# Designing a minibinder against an ESX-1 secretion-associated protein

The target is an ESX-1 secretion-associated protein from Tessaracoccus.

Target sequence: MTDFKVNYPELRAASSGFEGLERSAQAQRATLDGVALGQSDFGRIPWLQTRVFEAFTEHTTECRESLRELTEALNTAAEGLAATADSYEDFETAAAEAIDQFFEELR

Starting binder: MSKKEEFIKLLGTLVKKMLEENKKMLEAFSKYGGEYSKKAIKFLKRLISSLEEFYEEINEFAEELS

Backbone model:
Amino acid sequence: MTDFKVNYPELRAASSGFEGLERSAQAQRATLDGVALGQSDFGRIPWLQTRVFEAFTEHTTECRESLRELTEALNTAAEGLAATADSYEDFETAAAEAIDQFFEELR
Amino acid sequence: MSKKEEFIKLLGTLVKKMLEENKKMLEAFSKYGGEYSKKAIKFLKRLISSLEEFYEEINEFAEELS
Repeated sequence: MTDFKVNYPELRAASSGFEGLERSAQAQRATLDGVALGQSDFGRIPWLQTRVFEAFTEHTTECRESLRELTEALNTAAEGLAATADSYEDFETAAAEAIDQFFEELR
Repeated sequence: MSKKEEFIKLLGTLVKKMLEENKKMLEAFSKYGGEYSKKAIKFLKRLISSLEEFYEEINEFAEELS
């Protein structure tokens, strides 16, 4: 008969894996935060400068928001897995809750 | 497929979509931006390179979970 016990070290390893990805996502956020472009970097024609700068800014803002949500989801998954390892709860349940929350945030 | 495998695949899809959008923006600045797009092009290339590395990390982790 197959042993259905939770593999505690596997839960810890997966949690550490998600923490690693969270750190990588934070590095991407730092790359975005390091952008030092202003309106004057998009030419000298005022109405055209404004339109191009706004399009660029909208784009980078969307990237920042996506990475923020990604970072939060990764942290939640890592914390859920660690909590499951501590309480012997079903790993699939903790991961399912993190995934459900991630999808809710993407709506 | 486990819930964690499904989750990491969805994260990969999100990052791939971000890569596609950044590449479209880079193409637009390269074709139509002229001299005034040089800083934006340099930034977009750096971001795309960084996101490609992140995408590879996600795929490696997905293999570890499978």

All structures and outcomes here are computed predictions, and none has been checked by experiment.

## The central groove and the patch around target L21

The first step changes binder L to F at position 47, and the model expects improved binding. The leucine only grazes target T31 and L32, whereas phenylalanine rests against both and reaches target C63 and L67. The larger ring probably fills spare room between the target's helices. This design becomes the parent sequence, the best so far and the basis for further changes.

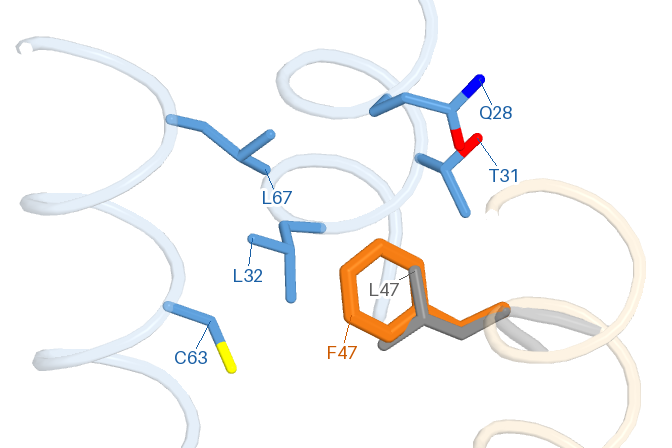
L to F at position 47, with the old side chain in gray, the new one in orange, and target Q28, T31, L32, C63 and L67 in blue. Here and below, any dashes link polar atoms that lie close in one sampled model; some don't hold up in repeat predictions, and the text doesn't count them.

Honestly, I to E at position 8 looks like a setback in the prediction. The isoleucine lies against target F18 and L21, while glutamate barely reaches F18. A charged group is likely a poor partner for these greasy residues, so binder I8 stays.

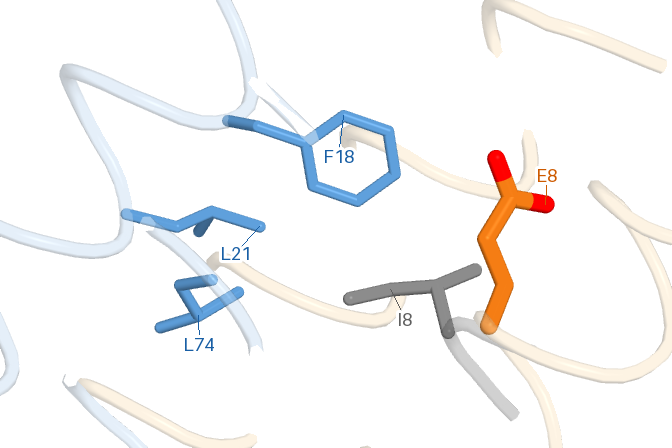
I to E at position 8, with target F18, L21 and L74.

Changing F to H at position 61 is predicted to impair binding severely. The phenylalanine covers target A14, G17, F18 and L21, and histidine loses A14 and F18. A smaller, more polar ring seems unable to bury this patch adequately.

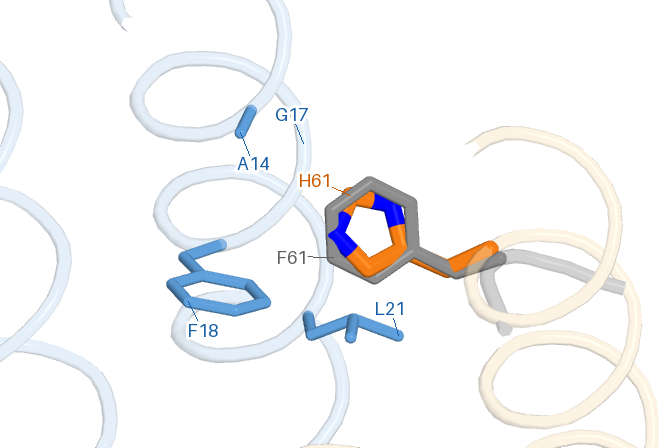
F to H at position 61, with target A14, G17, F18 and L21.

## The binder's first helix, approaching the loop

For E to S at position 27, the expected effect on affinity is beneficial. Neither residue makes a lasting contact with the target, so the contacts don't explain the gain. S27 joins F47 in the parent sequence.

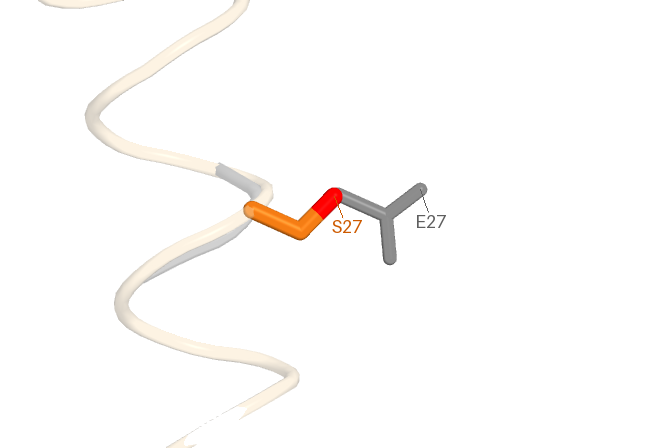
E to S at position 27, with no target residue near enough to draw.

With M to F at position 25, the binder is predicted to perform worse than the parent sequence. The methionine leans on target H59, and the ring adds target A55 and F56. However, binder M18, Y36 and K39 lose packing against target C63, F42 and D41, respectively. The rigid ring may be harder to accommodate than a flexible chain.

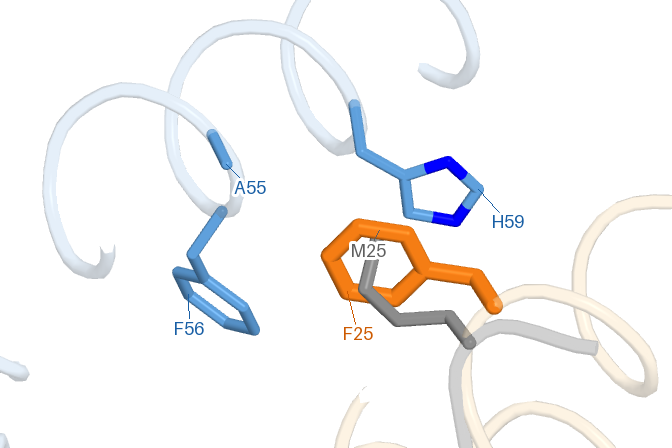
M to F at position 25, with target A55, F56 and H59.

## The binder's second helix and loop

Given F to S at position 54, the model expects greatly diminished binding. The phenylalanine spans target L21, S24, A25, Q28 and L70, and with serine the binder can't be placed reliably at all. The likely reason is that a tiny polar group cannot replace so much packing surface.

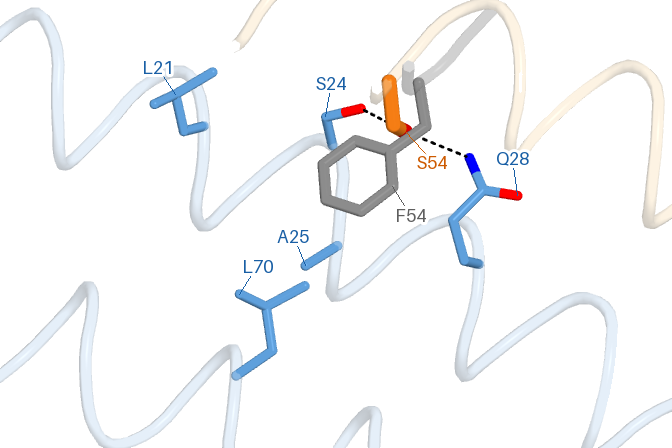
F to S at position 54, with target L21, S24, A25, Q28 and L70.

The next step, Y to E at position 36, looks like a loss in the model. From the binder's loop, tyrosine touches target F42, G43 and L48. Glutamate keeps F42 and G43 but misses L48, suggesting that a broad ring suits this mostly nonpolar spot better than a charge.

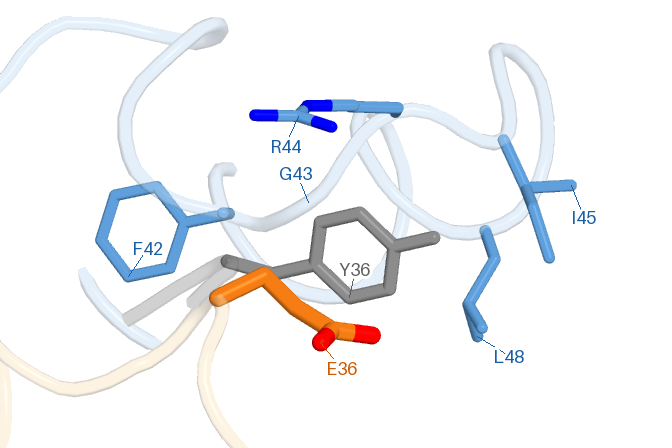
Y to E at position 36, with target F42, G43, R44, I45 and L48.

Going from I to V at position 58 is expected to weaken binding. Both residues touch target L21, but valine is a carbon shorter and may fit less snugly. Elsewhere, binder K4 loses target A14, and new contacts with target A96, I99 and F103 don't rescue the design.

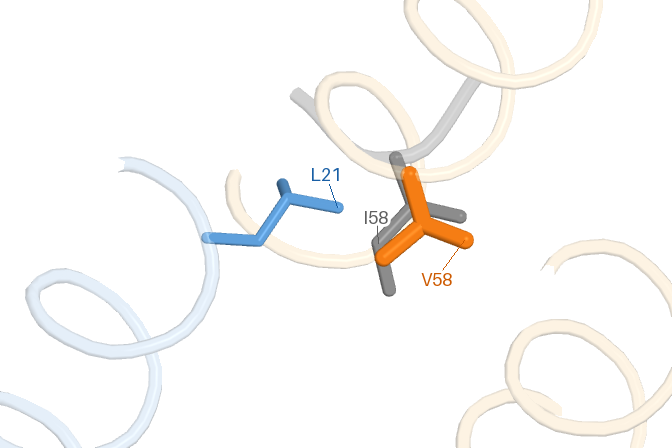
I to V at position 58, with target L21.

## The binding face across both helices

Combining L to A at position 11 with M to F at position 25 has a detrimental effect on predicted affinity. Binder L11 sits against target L74, whereas alanine only brushes target L70. Binder F25 again adds target A55 and F56 to the H59 contact. Since that change already hurts alone, the alanine's share is unclear.

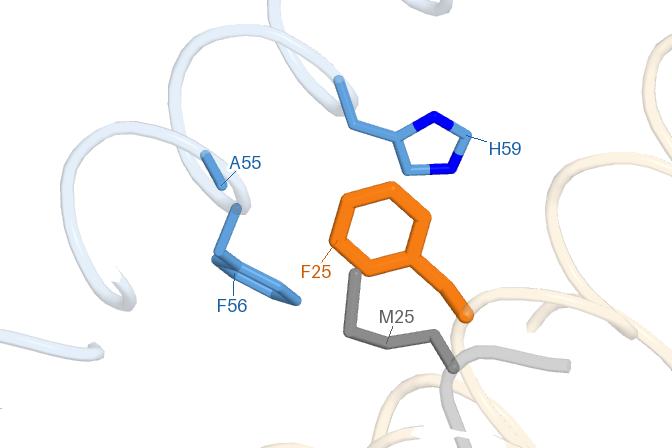
M to F at position 25 in the paired change, with target A55, F56 and H59.

The form with F to Y at position 43 fares worse in the model than the parent sequence. Both rings contact target L32, V35 and F56, but tyrosine trades target T31 for T60. Its hydroxyl may be costly to bury in such oily surroundings.

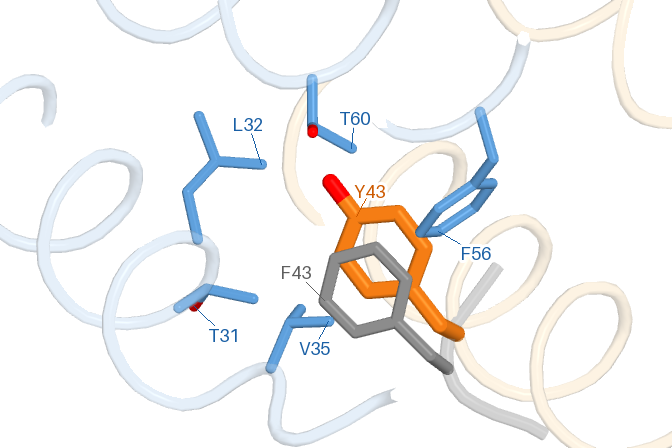
F to Y at position 43, with target T31, L32, V35, F56 and T60.

Given N to L at position 22, the model expects much weaker binding. The asparagine hydrogen-bonds to target H59. Leucine cannot, and settles against target C63 instead, while binder F47 exchanges target L67 for Q28. The hydrogen bond probably helps hold the binder in register, which a greasy contact may not do.

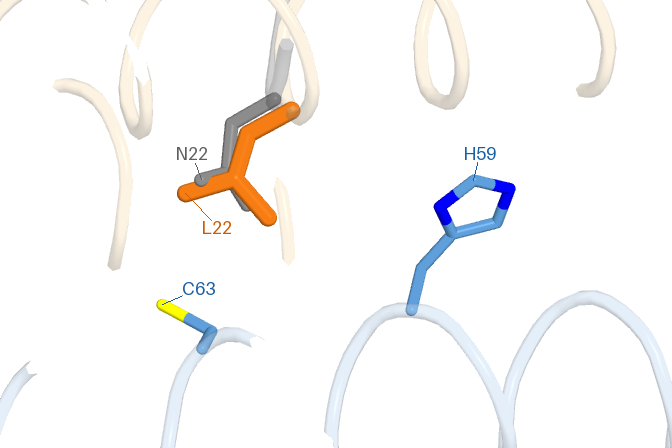
N to L at position 22, with target H59 and C63.

Frankly, L to M at position 51 looks like a move backward in the prediction. Methionine keeps the leucine's contact with target Q28 and adds target L67. Meanwhile binder Y36, F47 and F54 lose target F42, C63 and Q28, respectively, so the longer chain may unsettle the surrounding fit.

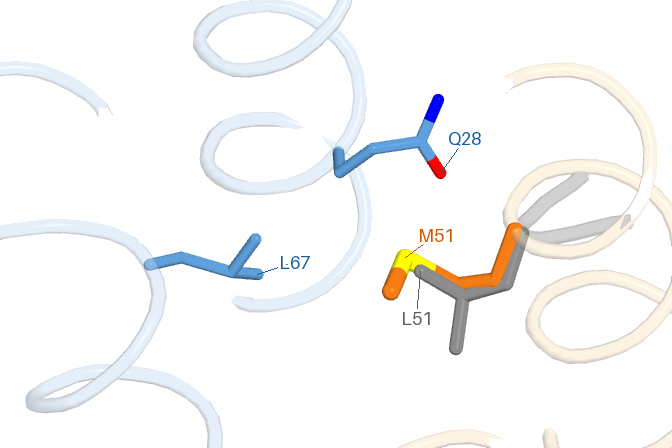
L to M at position 51, with target Q28 and L67.

Swapping M to L at position 18 is predicted to impair binding. Both side chains meet target C63 and L67, so the contacts offer no explanation. Possibly the unbranched methionine follows the surface more closely.

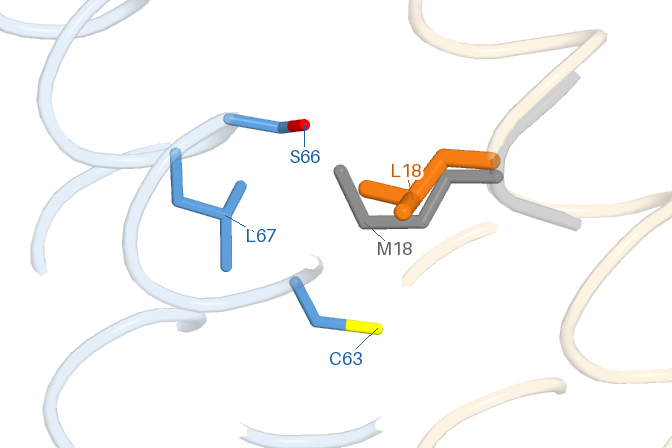
M to L at position 18, with target C63, S66 and L67.

For L to I at position 19 together with I to V at position 58, the computed effect on affinity is unfavorable. Position 19 has no persistent target contact either way, and position 58 still touches target L21. Contacts with target A14, T31 and C63 drop out elsewhere. The valine is unfavorable alone, so this says little about position 19.

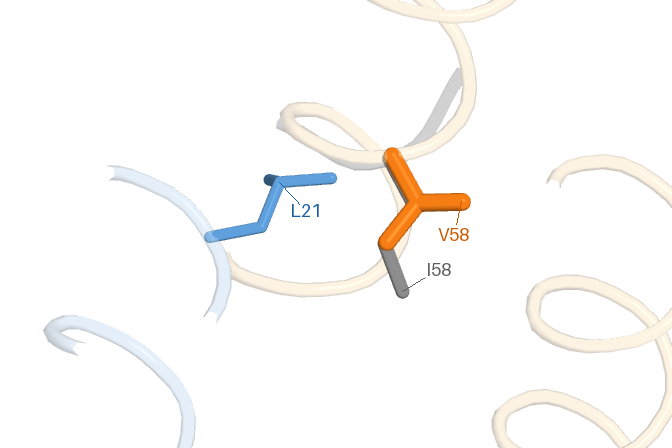
I to V at position 58 in the paired change, with target L21.

With Y to E at position 36 and F to L at position 54, the binder is predicted to perform far worse than the parent sequence. Binder E36 forms a salt bridge with target R44 but gives up target F42 and L48. Binder L54 keeps only target S24 and A25, losing L21, Q28 and L70. The glutamate alone does less damage, which suggests that position 54 needs a ring's bulk as well as its hydrophobicity.

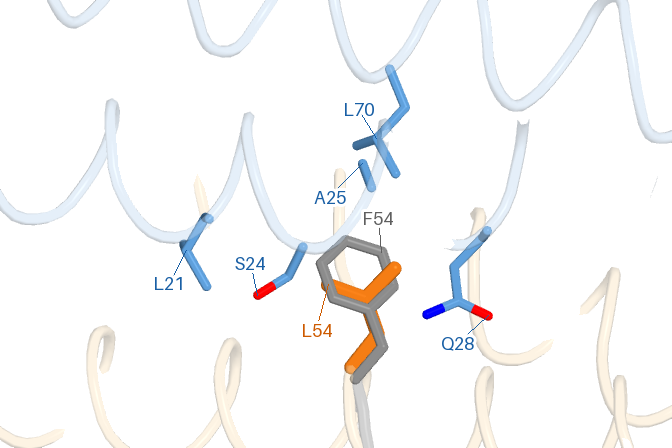
F to L at position 54, with target L21, S24, A25, Q28 and L70.

Given F to Q at position 47, the model expects sharply reduced binding. The ring links target T31 and L32 to C63 and L67, while glutamine yields no trustworthy bound arrangement. A polar amide probably suits this groove even less than the original leucine.

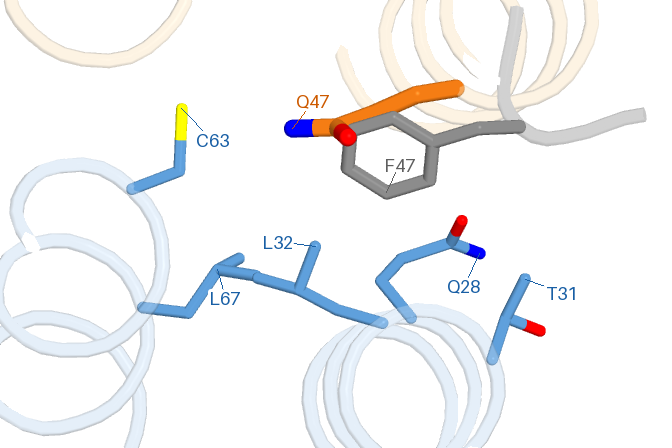
F to Q at position 47, with target Q28, T31, L32, C63 and L67.

## Around target L70, D41 and F56

Pairing L to T at position 14 with S to P at position 37 looks like an improvement in the model. Neither old residue touches the target consistently in the parent sequence. Now threonine rests on target L70 and proline skims target D41. Binder F7 and M25 also gain target L74 and F56, respectively, although some packing is lost elsewhere.

Proline often suits the start of a helix and may steady the binder's second one, but neither change is tested alone. Both enter the parent sequence.

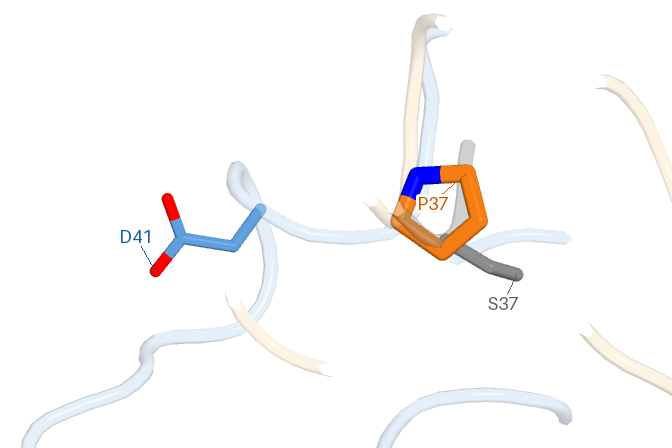
S to P at position 37, with target D41.

Together, A to L at position 40 and E to I at position 57 are expected to damage binding badly. Binder A40 tucks against target F42 and F56, and binder E57 hydrogen-bonds to target S24. After the changes, the model finds no convincing placement. Leucine may overfill a tight space and isoleucine cannot make the hydrogen bond, so either could be responsible.

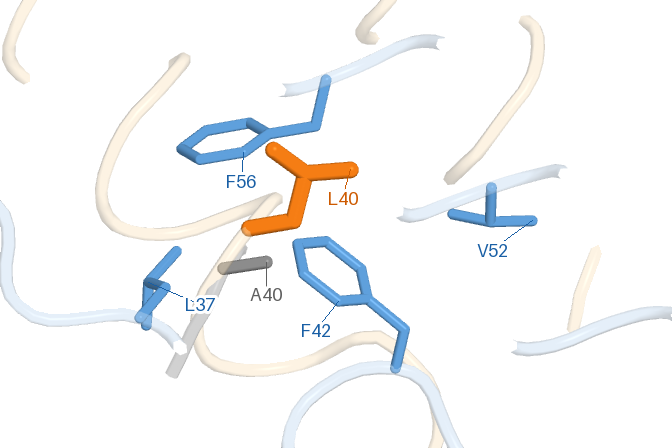
A to L at position 40, with target L37, F42, V52 and F56.

On the updated parent sequence, the predicted effect of M to F at position 25 on affinity is detrimental. Methionine now reaches target F56 as well as H59, so the ring adds only target A55. No contacts disappear this time, so lost contacts can't be the general explanation. A poorer fit for the rigid ring remains plausible.

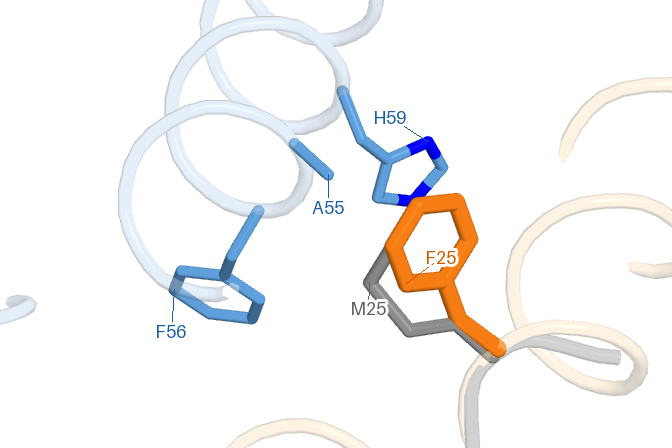
M to F at position 25 on the updated parent sequence, with target A55, F56 and H59.

## The interface as a whole

The best design carries L to T at position 14, E to S at position 27, S to P at position 37 and L to F at position 47. It is predicted to bind far better than the starting binder, with a confidently modelled interface.

Final binder: MSKKEEFIKLLGTTVKKMLEENKKMLSAFSKYGGEYPKKAIKFLKRFISSLEEFYEEINEFAEELS

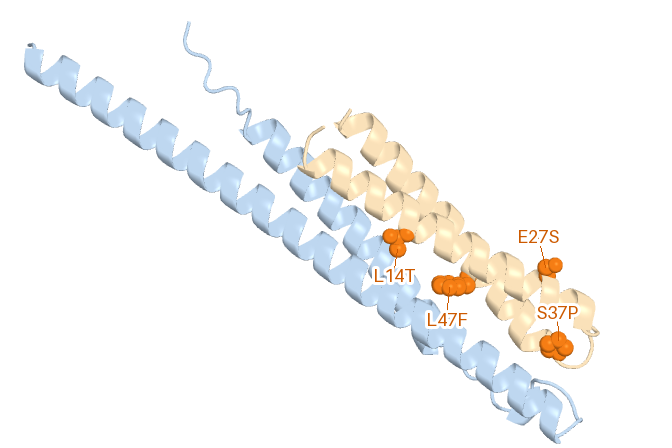
The final complex, with the target in pale blue, the binder in pale orange, and side chains that differ from the start as orange spheres.

The predictions favor a row of phenylalanines on the binder's second helix. Binder F43 covers target L32, V35 and F56, while binder F47 bridges target L32, C63 and L67. Binder F54 and F61 flank target L21. Smaller or more polar replacements at positions 47, 54 and 61 fare poorly, and even an added hydroxyl at 43 is unfavorable.

Around these rings, the model prefers isoleucine at binder positions 8 and 58, flexible methionine at 18 and 25, leucine at 51 and tyrosine at 36. It strongly favors binder N22, the hydrogen-bond partner of target H59. Binder S27 helps for reasons the contacts don't show. Support for binder T14 and P37, and for keeping a small A40 and a hydrogen-bonding E57, comes only from paired changes.

The predictions argue against putting charges on the nonpolar patches, trading the hydrogen bond at position 22 for a greasy contact, or chasing extra contacts with a ring at 25 or a longer chain at 51.